User: The target is a phage protein, with this sequence: MIDNLLDGLKEGRIKAAEFGQGVDKAMKETLEGTNISAEQLQKWGQAVANGGKEGSAAMTEIAQALSEVDDETKRNELGVKLFGR
The starting nanobody, numbered sequentially along its chain, is: QVQLQESGGGLVQPGGSLRLSCAASGLKSSKHTFGWFRQAPGKEREFVAMIILEDGSTDYADSVKGRFTISRDNGKNTVYLQMDSLKPEDTAVYYCAAAYPSDLVSIDEDRYFSWGQGTQVTVSS

Folding the sequences together gives this model.
């Protein structure tokens, strides 16, 4: 149980850090209509890749932003893309 | 969508005062951080002040401490920057910005996900 949770958290951090290199067209389309811009997601990804307190804060901010996406389908799709559900 | 609209900028003499307002719409919670940033001609944009809406905690750039006060309107997503004892070096475009809550008090503009268009403040004789 705990090992599976820790693996999920590592996977989410790895996926989020990858957006620091750029946000592809499919992700940009999923982000349309949300408060999450491709630019901001890339900045969060860069912070996650840097690690430390900055990276942990960025992960928290991404989770809060995701929780505020009203469209359930978009929220679930973003959750999968960001955290590998 | 979150949208931010600044107002209250203008021309004022040294030693004068201005009050900037930032009206926000589209926020889903009262936990966000609001920040004021400014950009003088030929300079990089710099942090001025921030407030965490949830608990009212504030922080200020050293250059404005004691002269500027950030505050909020209870029950509304409006944030204010009271600017007193204005100096020519305060001349800049002032931007309001919003950030999601986190454990880190942020003076880094890259943590702010939404920005207003800016309002010009000019301090001159």
């Amino acid at each position: 149980m705990i090992d599976n949770l820790l693996d999920g958290l590592k996977e989410g951090r790895i996926k989020a850090a990858e957006f620091g290199q750029g946000v592809d067209k499919a992700m940009k389309e999923t982000l349309e209509g949300t408060n999450i811009s491709a630019e901001q997601l890339q900045k969060w990804g860069q912070a996650v890749a840097n690690g430390g307190k900055e990276g942990s804060a960025a992960m928290t901010e991404i989770a809060q932003a995701l929780s505020e996406v009203d469209d359930e389908t978009k929220r679930n799709e973003l959750g999968v893309k960001l955290f590998g559900r | 969508q979150v949208q931010l609209q600044e107002s209250g900028g203008g021309l004022v003499q040294p030693g004068g005062s201005l009050r900037l307002s930032c009206a926000a719409s589209g926020l889903k919670s009262s936990k966000h951080t609001f920040g004021w940033f400014r950009q003088a001609p030929g300079k990089e944009r710099e942090f001025v002040a921030m407030i965490i809406l949830e608990d009212g905690s504030t922080d200020y750039a050293d250059s404005v401490k004691g002269r500027f006060t950030i505050s909020r309107d209870n029950g509304k997503n409006t944030v204010y920057l009271q600017m007193d004892s204005l100096k020519p070096e305060d001349t800049a475009v002032y931007y309001c910005a919003a950030a999601y809550p986190s454990d880190l008090v942020s003076i880094d503009e890259d943590r702010y996900f939404s920005w207003g268009q800016g309002t010009q403040v000019t301090v001159s004789s």

Reply: No experimental data stand behind these structures or binding outcomes; both are predictions.

User: With the starting nanobody as the template, meaning the best design so far, is G to R at position 26 harmful or helpful?

Reply: Neither, apparently: predicted binding is about the same, so the template stays. G26, in the binder's CDR1 loop, only grazes target N35, and the long, charged arginine finds no lasting partner.

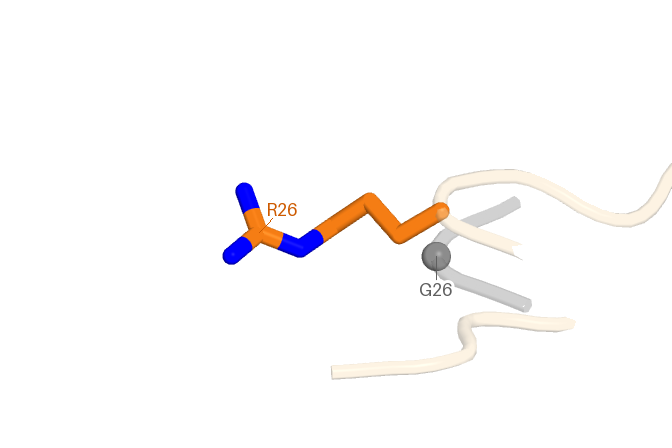
The G to R substitution at position 26, with the old side chain gray, the new one orange and no target residue (blue in close-ups) near enough to draw. Here and below, any dashes link polar atoms that lie close in one sampled model; the description keeps to bonds found in a majority of the models.

User: Is binding up, down or flat after S to N at position 30, T to V at 33, P to L at 101 and S to G at 106?

Reply: Down, in the prediction, with no reliable binding pose. Of these residues, only P101 in CDR3 has a steady contact, against target Q64. Losing proline's rigidity while adding a flexible glycine may loosen that loop, but no single substitution can be blamed.

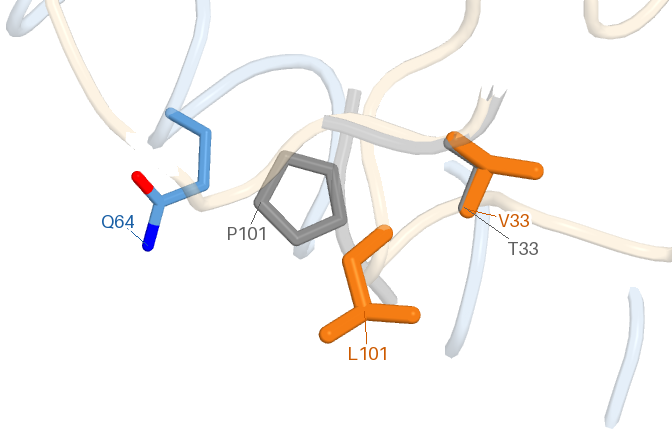
The substitutions to L101 and V33, overlaid on the template's pose, with target Q64.

User: Do Y to H at position 100 and F to G at 113 bring about stronger binding than the template's?

Reply: No, predicted binding weakens, and the binder's placement becomes uncertain. In CDR3, Y100 lies against target W44, E61, Q64, A65 and E68, while F113 rests on Q40. Shrinking one ring and deleting the other probably removes too much packing surface.

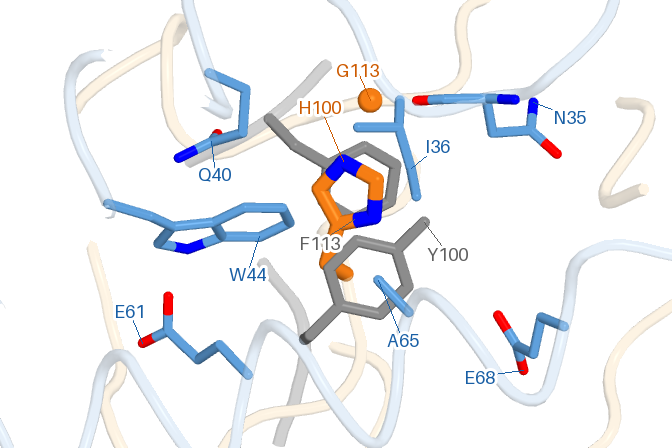
The substitutions to H100 and G113, with target residues including Q40, W44 and E68.

User: Describe the change in predicted affinity from K to N at position 28, D to K at 110, R to K at 111 and F to H at 113.

Reply: Predicted affinity falls, and no convincing complex forms. The template has salt bridges from K28 to target D70, D110 to target K43 and R111 to target E61. These substitutions neutralize the first binder residue, reverse the second's charge and shorten the third, while also altering the ring against target Q40. Any of that could contribute.

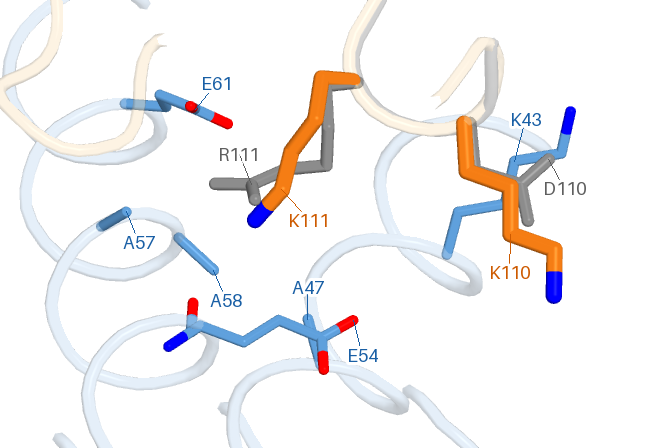
The substitutions to K110 and K111, overlaid on the template's pose, with target residues including K43 and E61.

User: Is combining G to S at position 26, Y to H at 100, L to I at 104 and R to N at 111 harmful or helpful?

Reply: Harmful, apparently: the prediction settles on no dependable pose. Y100's broad ring is replaced again, and asparagine cannot reproduce R111's salt bridge to target E61. Isoleucine also reshapes the side chain lying on target E54 and A57. The effects cannot be separated.

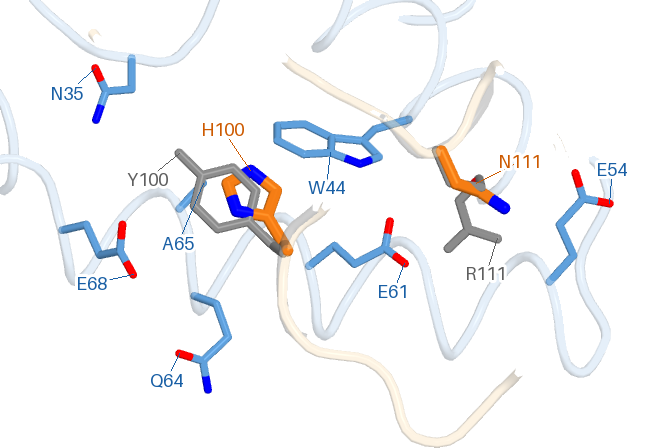
The substitutions to H100 and N111, overlaid on the template's pose, with target residues including W44 and E61.

User: Up, down or flat: binding after Y to V at position 100 alone?

Reply: Down, as modelled, leaving the pose unresolved. Valine is hydrophobic but short, and probably cannot span the surface that tyrosine covers between target W44 and E68.

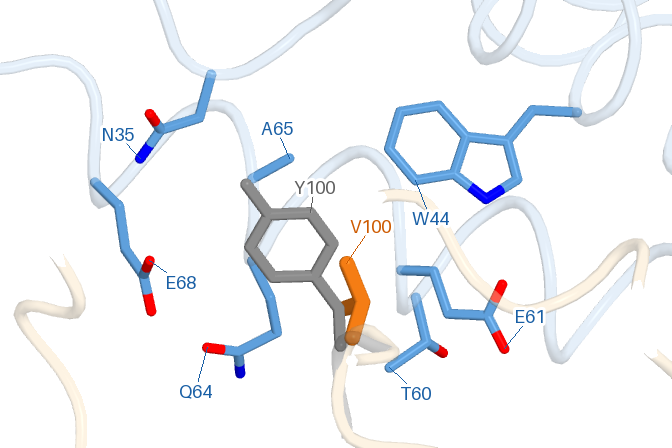
The substitution to V100, overlaid on the template's pose, with target residues including W44, A65 and E68.

User: Does S to Q at position 102 strengthen binding?

Reply: No, computed binding weakens, with no trustworthy placement. S102 in CDR3 sits against target A57, T60 and E61 and hydrogen-bonds to E61. Glutamine can form hydrogen bonds too, but may be too long for this spot against the helix.

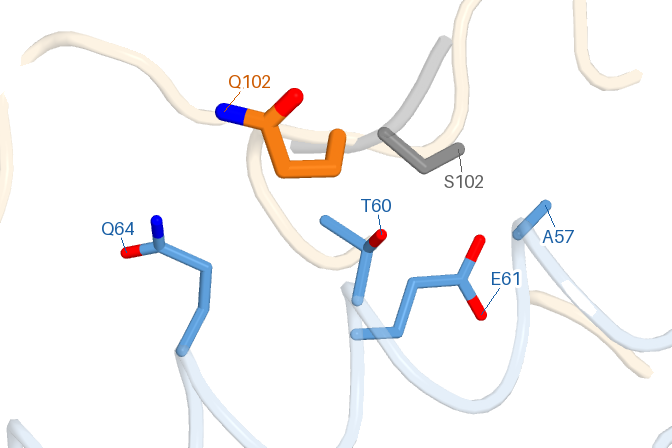
The substitution to Q102, overlaid on the template's pose, with target A57, T60, E61 and Q64.

User: How does predicted affinity change with P to D at position 101 and Y to H at 112?

Reply: It falls, and the docking is uncertain. P101 leans on target Q64, while Y112, also in CDR3, only brushes Q40. Aspartate frees the backbone and brings negative charge toward an acidic helix, a plausible cost, though the histidine may matter too.

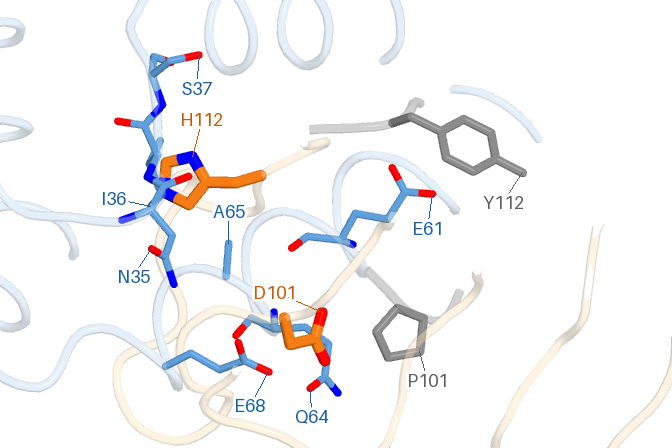
The substitutions to D101 and H112, overlaid on the template's pose, with target residues including E61, Q64 and E68.

User: Is Y to W at position 100 harmful or helpful?

Reply: Harmful, apparently, with no firm pose predicted. Tryptophan keeps an aromatic surface, but its bulkier double ring may not fit tyrosine's place by target W44 and A65.

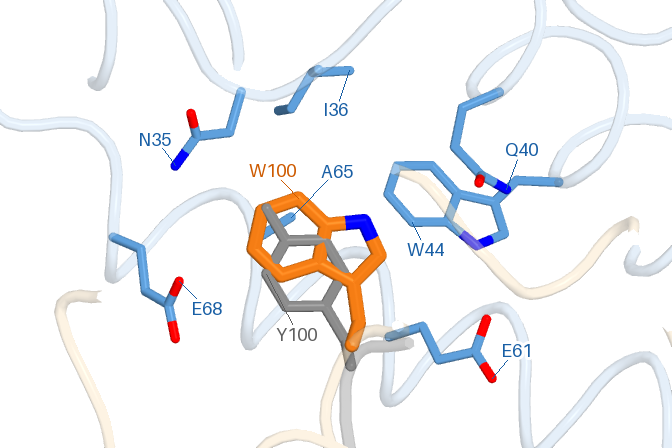
The substitution to W100, with target residues including W44, A65 and E68.

User: Up, down or flat: binding after Y to F at position 100?

Reply: Down, by prediction, again without a credible pose. Phenylalanine lacks only tyrosine's hydroxyl, suggesting that this group matters among the target's polar side chains. The template shows only packing for Y100, so its contacts don't fully explain the loss.

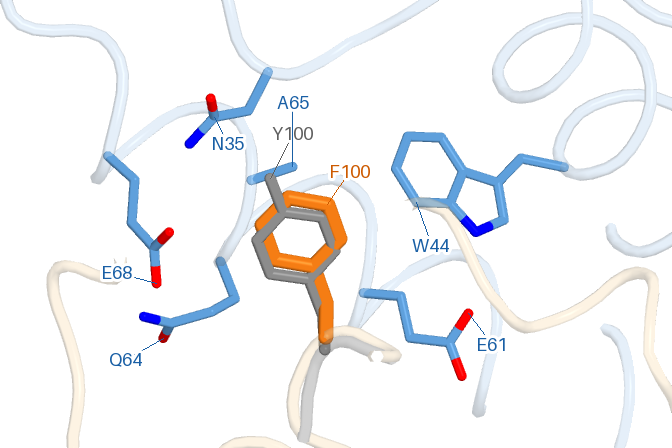
The substitution to F100, with target residues including N35, W44 and E68.

User: Do L to W at position 104 and D to N at 108 give stronger binding?

Reply: No; predicted binding roughly matches the template's. W104 keeps leucine's contacts with target E54 and A57 and reaches K53, while N108 removes a negative charge near target E54. Both CDR3 changes look favorable chemically, yet together they bring no clear gain and are not kept.

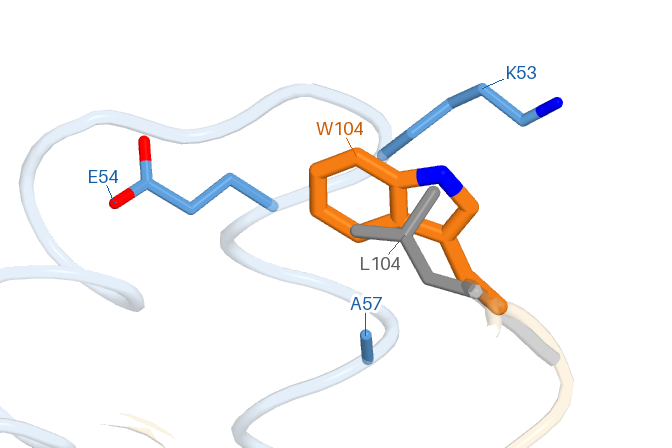
The substitution to W104, with target K53, E54 and A57.

User: Describe the change in predicted affinity from D to K at position 110 and Y to F at 112.

Reply: Predicted affinity falls, and no clear binding mode emerges. D110 pairs with target K43 and makes a backbone hydrogen bond to Q40. Lysine would face K43 with a like charge, a likelier cause than the change to the marginal Y112, though neither is isolated.

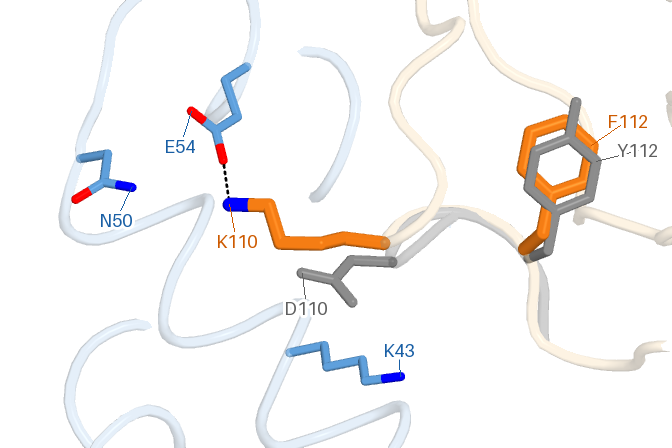
The substitutions to K110 and F112, with target K43, N50 and E54.

User: Is pairing H to Y at position 32 with L to F at 104 harmful or helpful?

Reply: Helpful, apparently: predicted binding improves, and this design becomes the template. Y32 in CDR1 preserves histidine's hydrogen bond to target E68 and adds packing against it. F104 extends leucine's reach from target E54 and A57 to K53, and binder Y100 gains a hydrogen bond to E68. Both new rings plausibly cover more helix surface, but their shares are unknown.

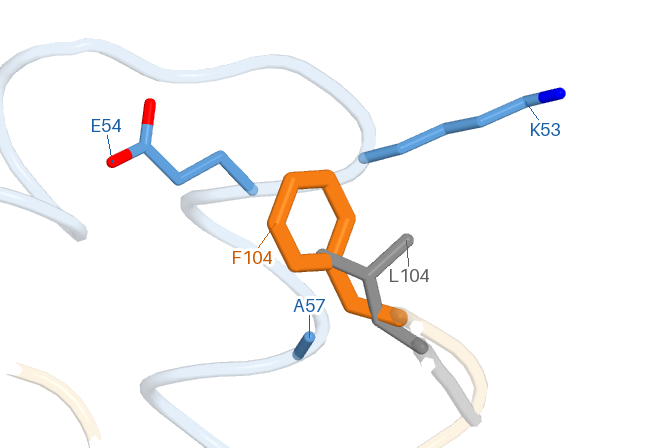
The substitution to F104, with target K53, E54 and A57.

User: Up, down or flat: binding after T to V at position 33?

Reply: Sharply up in the prediction, so V33 joins the template. Neither residue has a steady target contact, so the contacts don't explain it. Replacing a hydroxyl with a methyl at the end of CDR1 might improve the binder's internal packing. The earlier design containing V33 may have suffered from its other substitutions.

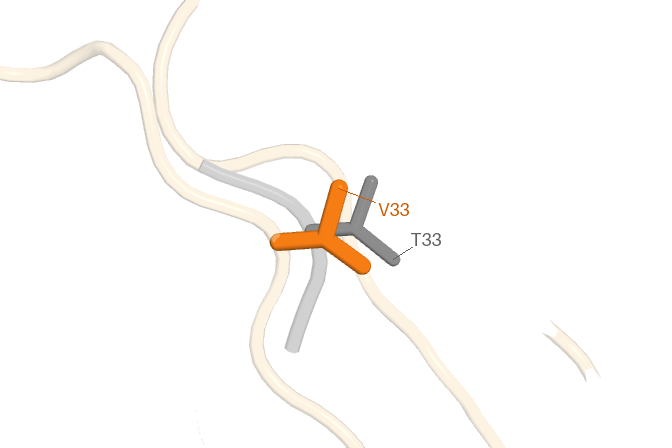
The T to V substitution at position 33, with no target residue near enough to draw.

User: Do Y to H at position 32 and I to R at 107 bring about stronger binding?

Reply: No, predicted binding weakens greatly. H32 only skims target E68, where tyrosine packs and hydrogen-bonds. Position 107 in CDR3 has no steady contact either way. Binder S102 gains packing on target T60, but Q1 loses target G33, and both Y100 and F113 lose their contacts with target N35, suggesting that the whole binder shifts.

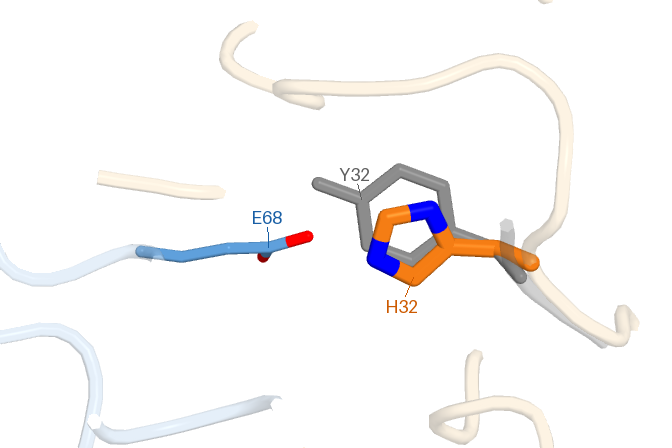
The substitution to H32, with target E68.

User: What happens to predicted affinity with Y to H at position 100 and F to L at 113?

Reply: It falls steeply, and the pose is no longer well defined. In this template, Y100 hydrogen-bonds to target N35 and E68 on top of its packing, and F113 lies against target N35, Q40 and W44. The smaller replacements probably cannot fill this shared patch around W44.

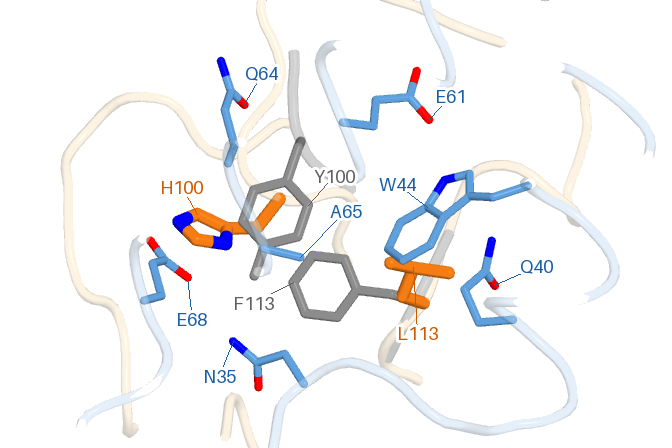
The substitutions to H100 and L113, overlaid on the template's pose, with target residues including N35, Q40 and W44.

User: Is combining K to R at position 31, S to T at 102, I to R at 107 and D to S at 108 harmful or helpful?

Reply: Helpful, apparently: predicted binding improves, and all four enter the template. T102 loses serine's hydrogen bond to target E61 but packs against T60 as well as A57 and E61. K31's faint touch on target Q64 disappears, and R31, R107 and S108 make no steady contacts. The more positive net charge may suit this acidic surface, though no substitution is isolated. R107's presence here also suggests that losing Y32 drove the earlier drop.

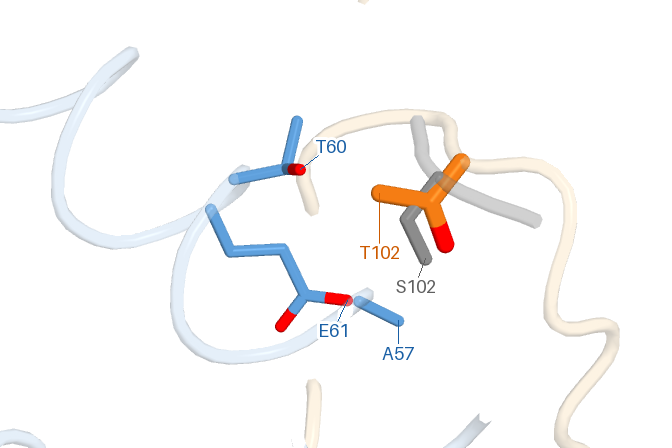
The substitution to T102, with target A57, T60 and E61.

User: Is binding up, down or flat after P to I at position 101, D to G at 103, F to L at 104 and F to Y at 113?

Reply: Far down, as computed, with no reliable pose. P101 and D103 have no steady contacts in this template but may shape CDR3. Leucine gives up the ring on target K53, E54 and A57, and tyrosine adds a hydroxyl to the ring packed by target N35, Q40 and W44. The cause could be any mix of these.

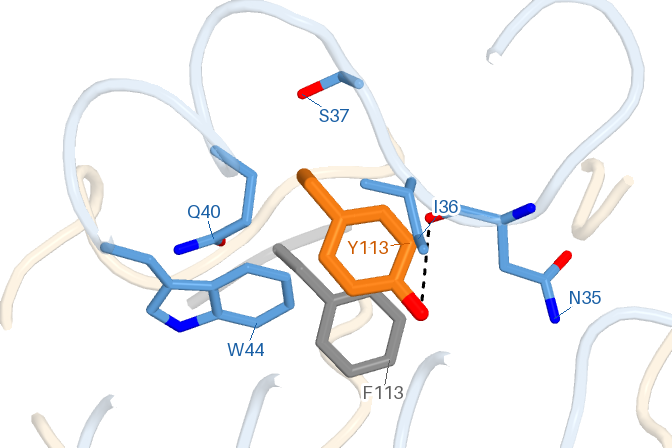
The substitution to Y113, with target residues including N35, Q40 and W44.

User: Do Y to N at position 100 and F to L at 104 give stronger binding than the template's?

Reply: No, predicted binding weakens greatly, and the placement is uncertain. Asparagine is polar but probably too short to link target N35 and E68 as tyrosine does, and leucine offers less surface near target K53. The single substitutions at position 100 make N100 the stronger suspect.

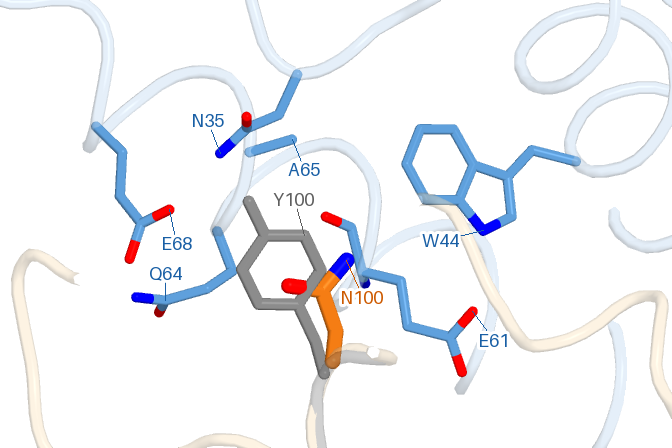
The substitution to N100, overlaid on the template's pose, with target residues including N35, W44 and E68.

User: Which design is best overall?

Reply: The template carrying R31, Y32, V33, T102, F104, R107 and S108. Its predicted binding is far better than the starting nanobody's, and its interface is modelled with confidence: QVQLQESGGGLVQPGGSLRLSCAASGLKSSRYVFGWFRQAPGKEREFVAMIILEDGSTDYADSVKGRFTISRDNGKNTVYLQMDSLKPEDTAVYYCAAAYPTDFVSRSEDRYFSWGQGTQVTVSS

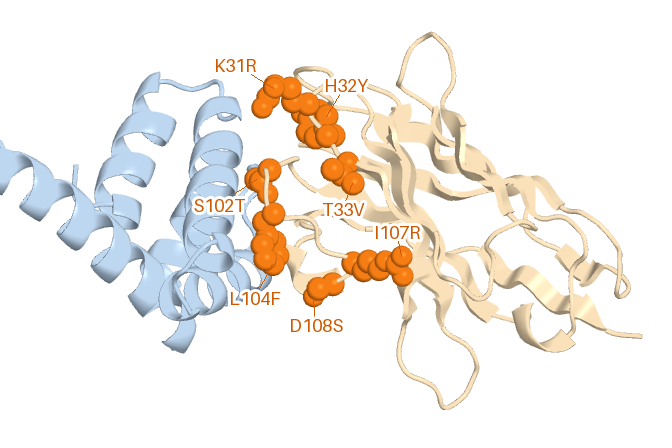
The whole final complex, with the target pale blue, the binder pale orange and side chains that differ from the start as orange spheres.

User: What does this target want from a binder?

Reply: The predictions favor aromatic packing on its helices, led by binder Y100, which covers target W44, E61, Q64, A65 and E68 and hydrogen-bonds to N35 and E68. They favor F113 against target N35, Q40 and W44, Y32 against E68, and F104 along K53, E54 and A57, although these rings change only in combinations. Position 102 suits a small side chain, serine or threonine.

Complementary charges surround that core: binder K28 with target D70, D110 with target K43 and R111 with target E61. The framework's Q1 and V2 meet the target loop at G33 and N35. Valine is strongly favored over threonine at binder position 33, despite making no steady contact.

The predictions argue against replacing Y100, even with another aromatic, and against a long side chain such as glutamine at 102. Less certainly, since the evidence comes from combined substitutions, they disfavor a positive charge at 110, disturbing the other salt bridges, and replacing P101 or F113.